User: What surface does this antibody Fv cover on its target, an FeS cluster biogenesis domain-containing protein from Gemella?

Target: MKFTFTDSAIEYILKQINKFDEITYDIIIDYADGNSPYNENISGCHCQVYDKYRVLIVSKNDVNIKWSKYDKQVESNLGSVYFPSYYDMMFDKNNVFDYKDFTLNLKSEAGIIADQVQLIIKL

Starting Fv: VH: QVQLVQSGAEVKKPGASVKVSCKGSGYTFISYVIHWVRQAPGQRLEWIGEIVPPRGKAKYNQKFKGRVTLTVDISASTAYMELSSLRSEDTAVYYCARLTKKRLYFIWGQGTLVTVSS VL: DVVMTQSPLSLPVTPGEPASISCRSSQSLPPILVLLFFNWYLQKPGQSPQLLIYGLSNRASGVPDRFSGSGSGTDFTLKISRVEAEDVGVYYCMQLTFTTPTFGQGTKVEIK

Model: It covers a helix and neighboring loops and strands. Numbering each chain sequentially, VL CDR1 gathers around target Leu14, VH CDR3 follows target Asn18 to Thr24, and VH CDR2 forms salt bridges with target Asp26, Lys60 and Glu75. All structures and outcomes here are predictions, untested by experiment.

User: What does VL Pro30→Leu do?

Model: It is predicted to bind better and becomes the current lead. Proline had no stable contact, whereas leucine in this CDR1 position rests against Asp7 and Ile10 on the target helix. Its longer nonpolar side chain probably buries surface that proline leaves exposed.

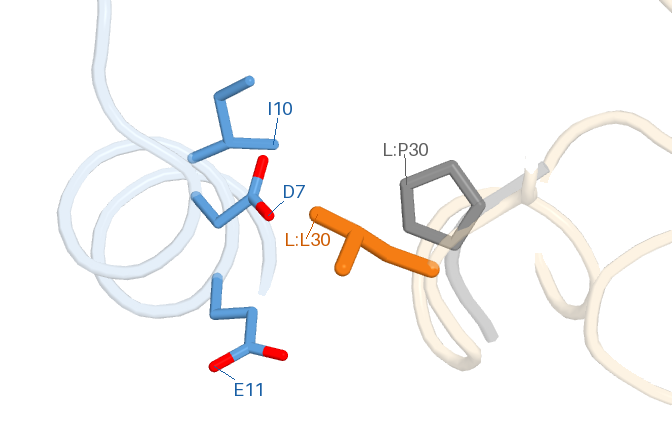
VL Pro30→Leu, with the old side chain gray, the new one orange, and target Asp7, Ile10 and Glu11 blue. These views use one predicted model apiece and draw its polar contacts as dashes; the text counts only contacts that most of the models share.

User: And VH Tyr105→Phe with VL Leu30→Pro?

Model: The pair scores below the current lead and is dropped. Neither aromatic residue at VH 105 engages the target. Restoring proline removes the packing on target Asp7 and Ile10, while VL Ile32 and Leu36 lose target Glu11 and Leu14, respectively. Reduced helix coverage is the likelier cause.

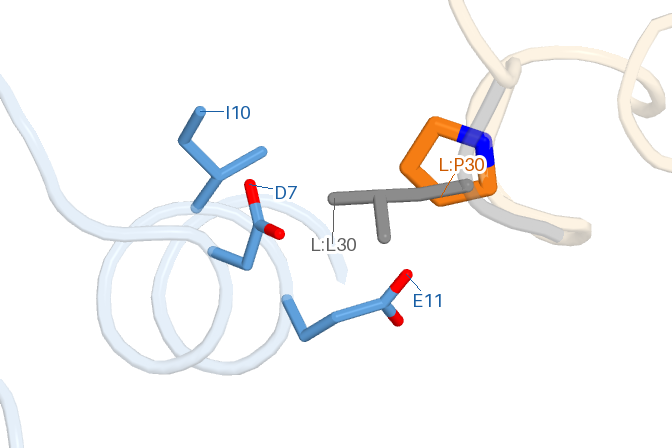
VL Leu30→Pro beside target Asp7, Ile10 and Glu11.

User: How about VH Leu99→Asp and VH Arg103→His, both in CDR3?

Model: They rank about level with the current lead, which stays. VH Asp99 only grazes target Thr24, where leucine packed, and VH His103 brushes target Ile23, where arginine had no lasting contact. VL Leu36 also loses target Leu14, yet the combination seems tolerated.

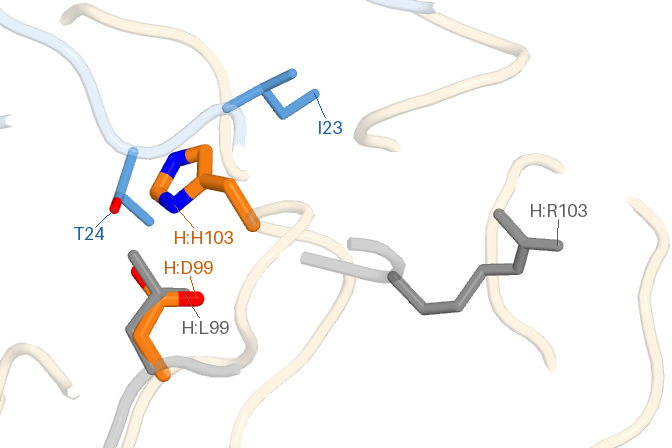
VH Leu99→Asp and Arg103→His near target Ile23 and Thr24.

User: What happens with VH Val52→Ala and VL Phe37→Arg?

Model: This trial ranks far worse and is discarded. The variant cannot be placed reliably, so its contacts are unknown. VH Val52 lay against target Lys60 and Asn61, and VL Phe37 skimmed target Leu14. Alanine may leave a gap, and arginine may bring charge to a nonpolar patch, but their effects cannot be separated.

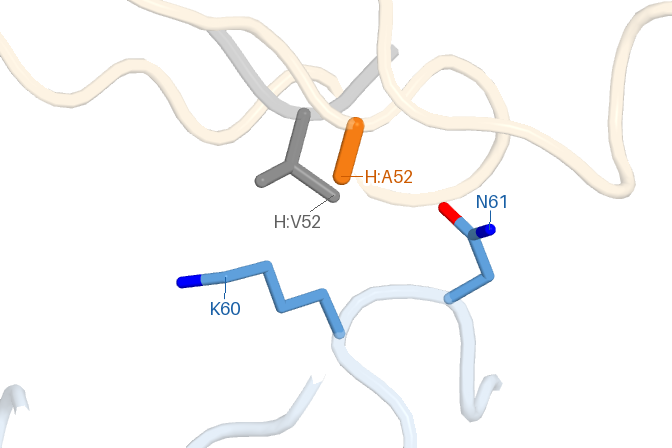
VH Val52→Ala with target Lys60 and Asn61.

User: What of VH Ser31→Asp with VL Thr100→Arg?

Model: Predicted binding is essentially unchanged, and neither is kept. Serine and aspartate at VH 31 both just reach target Asn61, while VL 100 has no persistent partner either way. These charges probably lie too far out to matter.

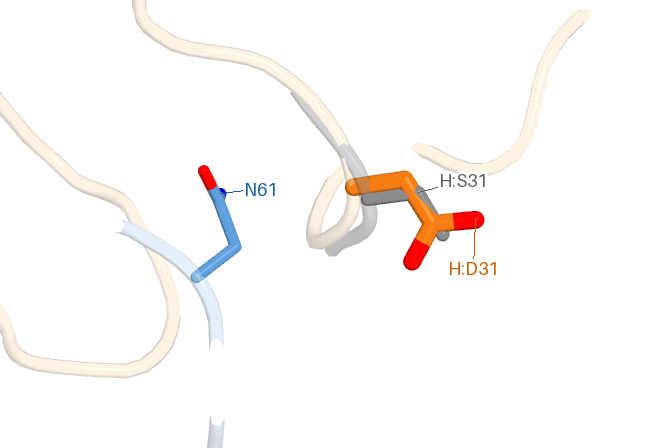
VH Ser31→Asp near target Asn61.

User: And VH Arg55→Trp with VL Ile32→His?

Model: They are expected to reduce affinity sharply, so the current lead stands. No dependable bound arrangement emerges. VH Arg55 had four target partners: a salt bridge to Asp26, hydrogen bonds to Tyr82 and the Lys60 backbone, and packing against Trp67. Tryptophan is unlikely to reproduce that network, though the more polar histidine could also disturb VL Ile32's fit against target Glu11 and Leu14.

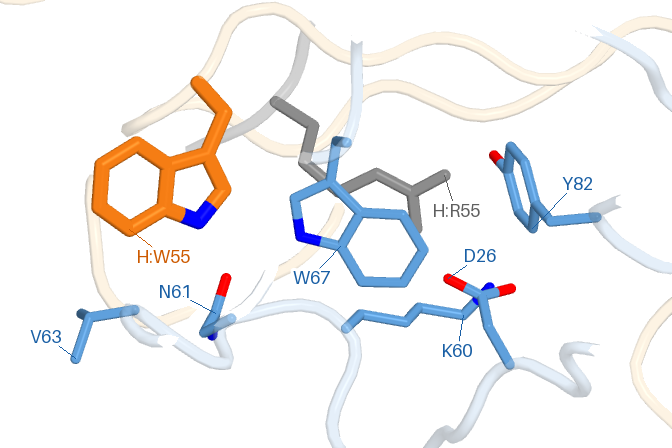
VH Arg55→Trp among target Asp26, Lys60, Trp67 and Tyr82.

User: How does VH Lys57→Leu fare alongside VL Leu30→Pro?

Model: The combination is computed to be unfavorable and is set aside. VH Leu57 keeps lysine's packing against target Tyr82 but cannot make its hydrogen bond to target Gln73. VL Pro30 again gives up target Asp7 and Ile10, and VL Ile32 loses target Glu11, so the reversal alone might explain the decline.

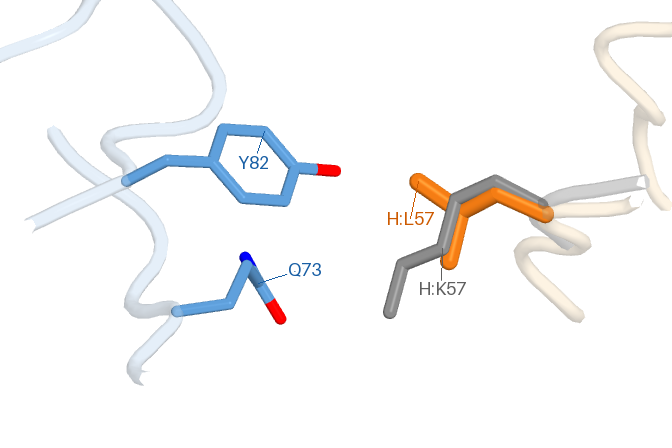
VH Lys57→Leu beside target Gln73 and Tyr82.

User: What about VH Lys57→Pro alone?

Model: It scores far below the current lead and is rejected. Contacts with target Gln73 and Tyr82 vanish, and the damage spreads: VH Pro54 loses target Asn61, VH Lys59 its salt bridge to target Glu75, and VL Leu30 its packing on target Ile10. Proline's constrained backbone plausibly distorts VH CDR2.

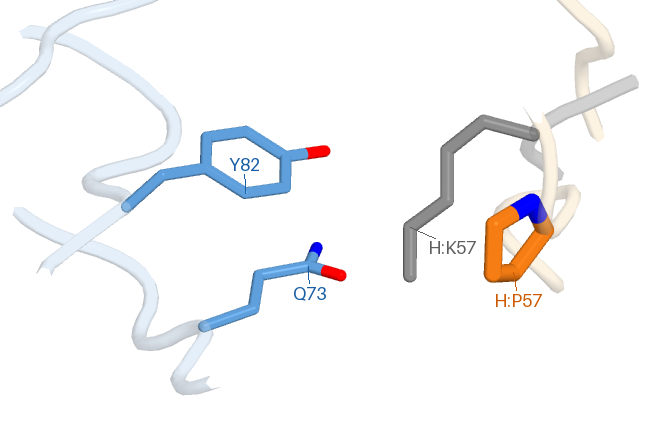
VH Lys57→Pro beside target Gln73 and Tyr82.

User: And VH Arg55→Lys with VH Lys102→Trp?

Model: That variant is predicted to bind far worse and goes no further. Its placement is uncertain. Lysine keeps the charge at VH 55 but lacks arginine's branched array of hydrogen-bond donors. VH Lys102 bonded to the backbone of target Asn18 and Phe20 and leaned on target Asp21, a polar niche that may not accept tryptophan. Either edit could be responsible.

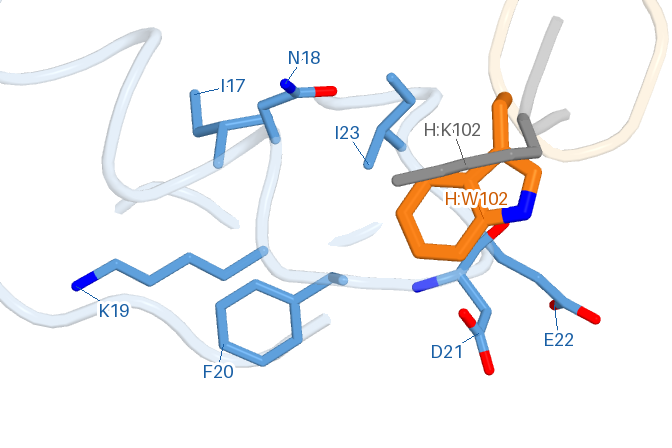
VH Lys102→Trp, laid onto the earlier design's pose, near target Asn18, Phe20 and Asp21.

User: What follows from VH Lys59→His and VL Leu30→Val?

Model: They rank far worse, with no trustworthy bound model, and are dropped. Histidine, shorter and mostly neutral, would struggle to replace the salt bridge to target Glu75. Valine may fall short of target Asp7 and Ile10. Each edit's share is unknown.

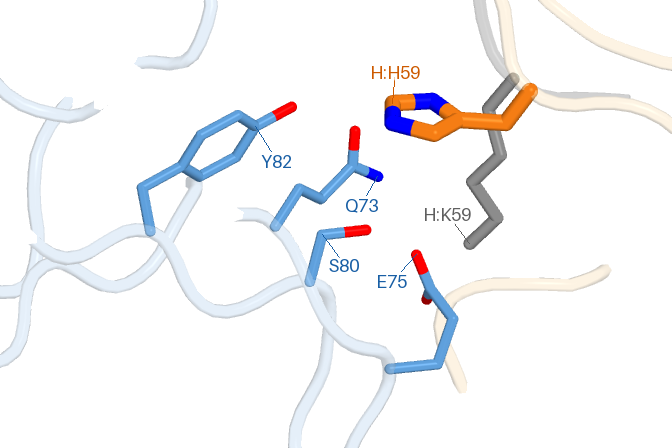
VH Lys59→His, laid onto the earlier design's pose, near target Gln73, Glu75, Ser80 and Tyr82.

User: How about VH Lys101→Ile with VH Leu104→Ile?

Model: The pair is computed to be strongly unfavorable and is not kept. VH Ile101 preserves packing on target Glu22 and the backbone hydrogen bond with target Ile23, but loses the salt bridge to Glu22. VH 104 still meets target Ile23. The lost charge may matter, as may two beta-branched side chains constraining CDR3.

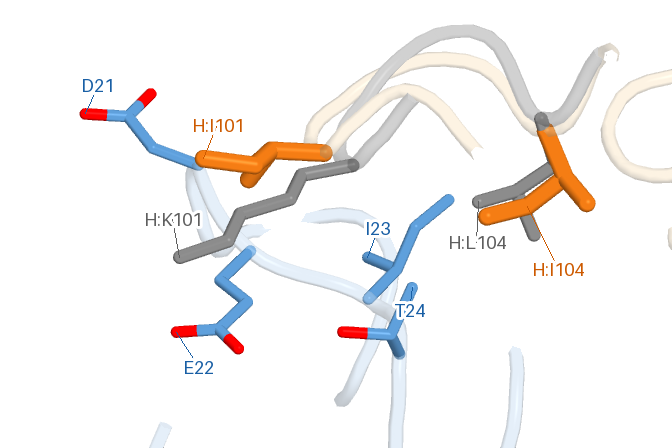
VH Lys101→Ile and Leu104→Ile along target Asp21 to Thr24.

User: And VH Lys57→Ala with VL Leu33→Ile?

Model: Together they are expected to enhance affinity, making this the current lead. Alanine surrenders target Gln73 and Tyr82, VL 33 shifts from target Leu14 to Ile10, and VH Pro54 gains target Val63. Neither edit can be credited alone, but lysine's contacts appear dispensable, suggesting that proline's trouble at VH 57 was its backbone.

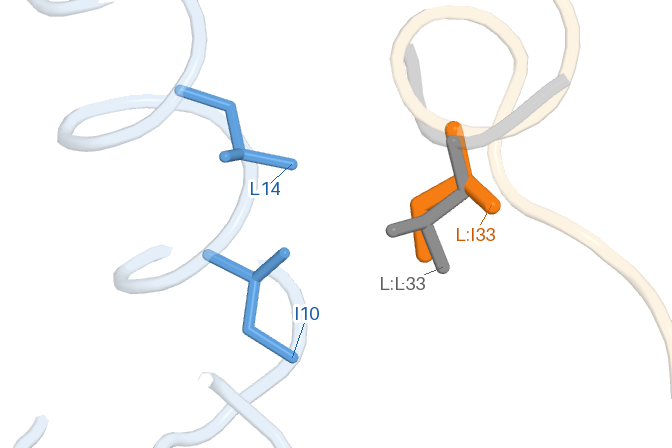
VL Leu33→Ile near target Ile10 and Leu14.

User: What does VH Ile30→Thr do?

Model: It scores about the same and is not adopted. This CDR1 position's backbone hydrogen bond to target Asn61 fades to a light touch, while VL Ile32 picks up target Lys15, perhaps compensating.

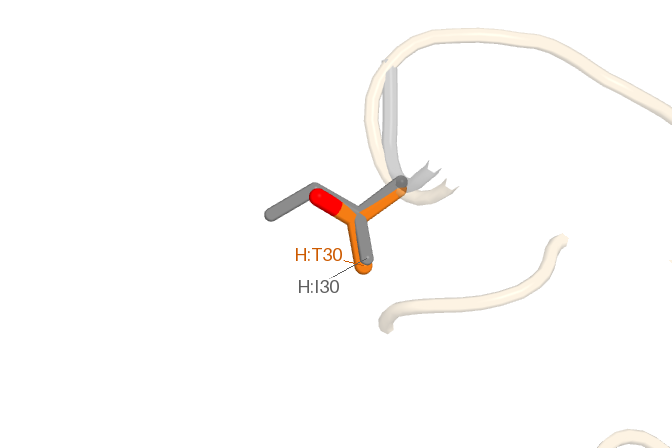
VH Ile30→Thr, with no target residue close enough to draw.

User: What about VH Leu99→Asp with VH Phe106→Ala?

Model: This trial scores above the current lead and replaces it. Packing at VH 99 on target Thr24 dwindles, and VH 106 has no stable target contact before or after. Their neighbors change, however. VH Lys102 adds a hydrogen bond to target Asn18 and packing on target Ile23. VH Lys101 settles against target Asp21, giving up target Glu22, salt bridge included, and its backbone bond to target Ile23.

CDR3 seems to reseat itself. VH Leu99→Asp appeared earlier in a neutral pair, which hints at a role for VH Ala106, but no variant isolates it.

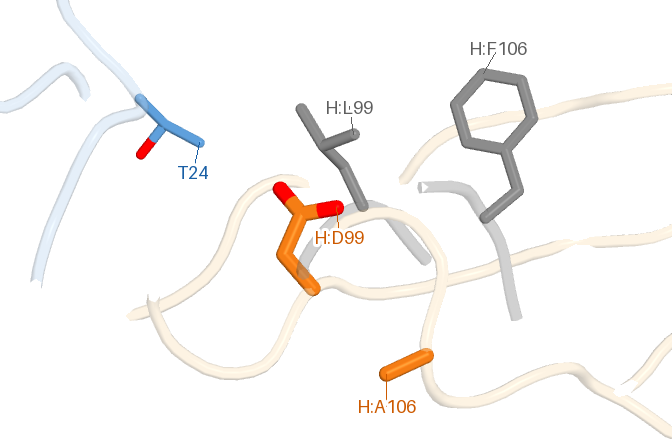
VH Leu99→Asp and Phe106→Ala with target Thr24.

User: And VH Ile34→Leu with VH Ala57→Val?

Model: The ranking hardly moves, so the current lead remains. Neither residue at VH 34 engages the target, and valine, like alanine, only skims target Tyr82.

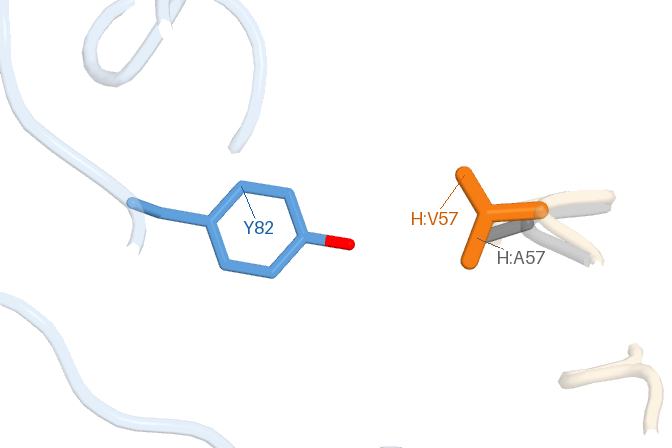
VH Ala57→Val near target Tyr82.

User: How do VH Lys102→Leu and VL Leu36→Asn fare?

Model: The variant is predicted to bind much worse and is discarded. VH Leu102 retains only packing on target Asp21, losing target Ile23 and the hydrogen bonds to target Asn18, Phe20 and Asp21. VL Asn36 trades packing on target Leu14, Asn18 and Ile23 for a hydrogen bond to Asn18, and VL Ile32 loses target Lys15 and Asn18. VH Lys101 regains its backbone bond to target Ile23, apparently too little compensation. Both sites probably receive the opposite polarity to what suits them.

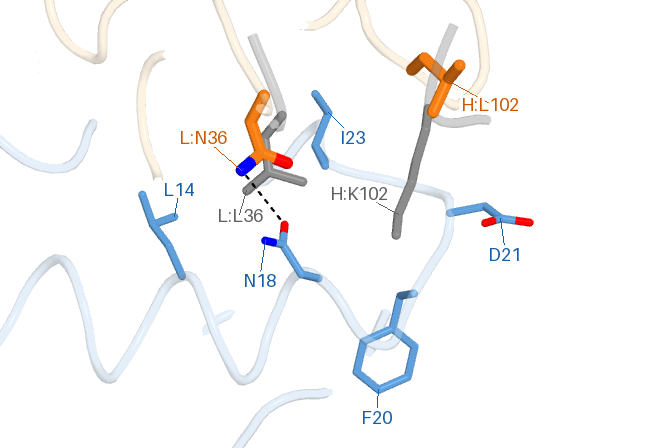
VH Lys102→Leu and VL Leu36→Asn among target Leu14, Asn18, Phe20, Asp21 and Ile23.

User: Which design is best overall?

Model: The one carrying VL Pro30→Leu and Leu33→Ile with VH Lys57→Ala, Leu99→Asp and Phe106→Ala. It ranks far better than the start, and its interface is confidently modelled.

Final Fv: VH: QVQLVQSGAEVKKPGASVKVSCKGSGYTFISYVIHWVRQAPGQRLEWIGEIVPPRGAAKYNQKFKGRVTLTVDISASTAYMELSSLRSEDTAVYYCARDTKKRLYAIWGQGTLVTVSS VL: DVVMTQSPLSLPVTPGEPASISCRSSQSLLPIIVLLFFNWYLQKPGQSPQLLIYGLSNRASGVPDRFSGSGSGTDFTLKISRVEAEDVGVYYCMQLTFTTPTFGQGTKVEIK

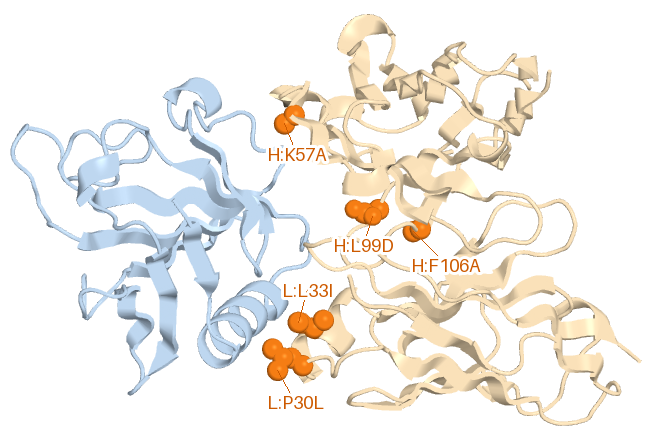
The final complex, with the target pale blue, the binder pale orange and side chains that differ from the start as orange spheres.

User: What does this target want from a binder?

Model: The predictions favor nonpolar side chains along the target helix: VL Leu30, the only gain isolated by a single edit, against Asp7 and Ile10, and VL Ile32, Leu36 and Phe37 around Leu14. VL Phe98 covers target Tyr25 and Asn77 to Gly79.

On the polar surface, they favor matched charges and long hydrogen-bond donors: VH Glu50, Arg55 and Lys59 facing target Lys60, Asp26 and Glu75, respectively, and VH Lys102 reaching the target backbone at Asn18 and Phe20. VH Val52, Lys101 and Leu104 add packing, while VH 57 and 106 can be small.

They argue against proline at VH 57 or VL 30. With less certainty, because those edits came in pairs, they also disfavor polar replacements around target Leu14 and substitutions of VH Arg55, Lys59, Lys101 or Lys102.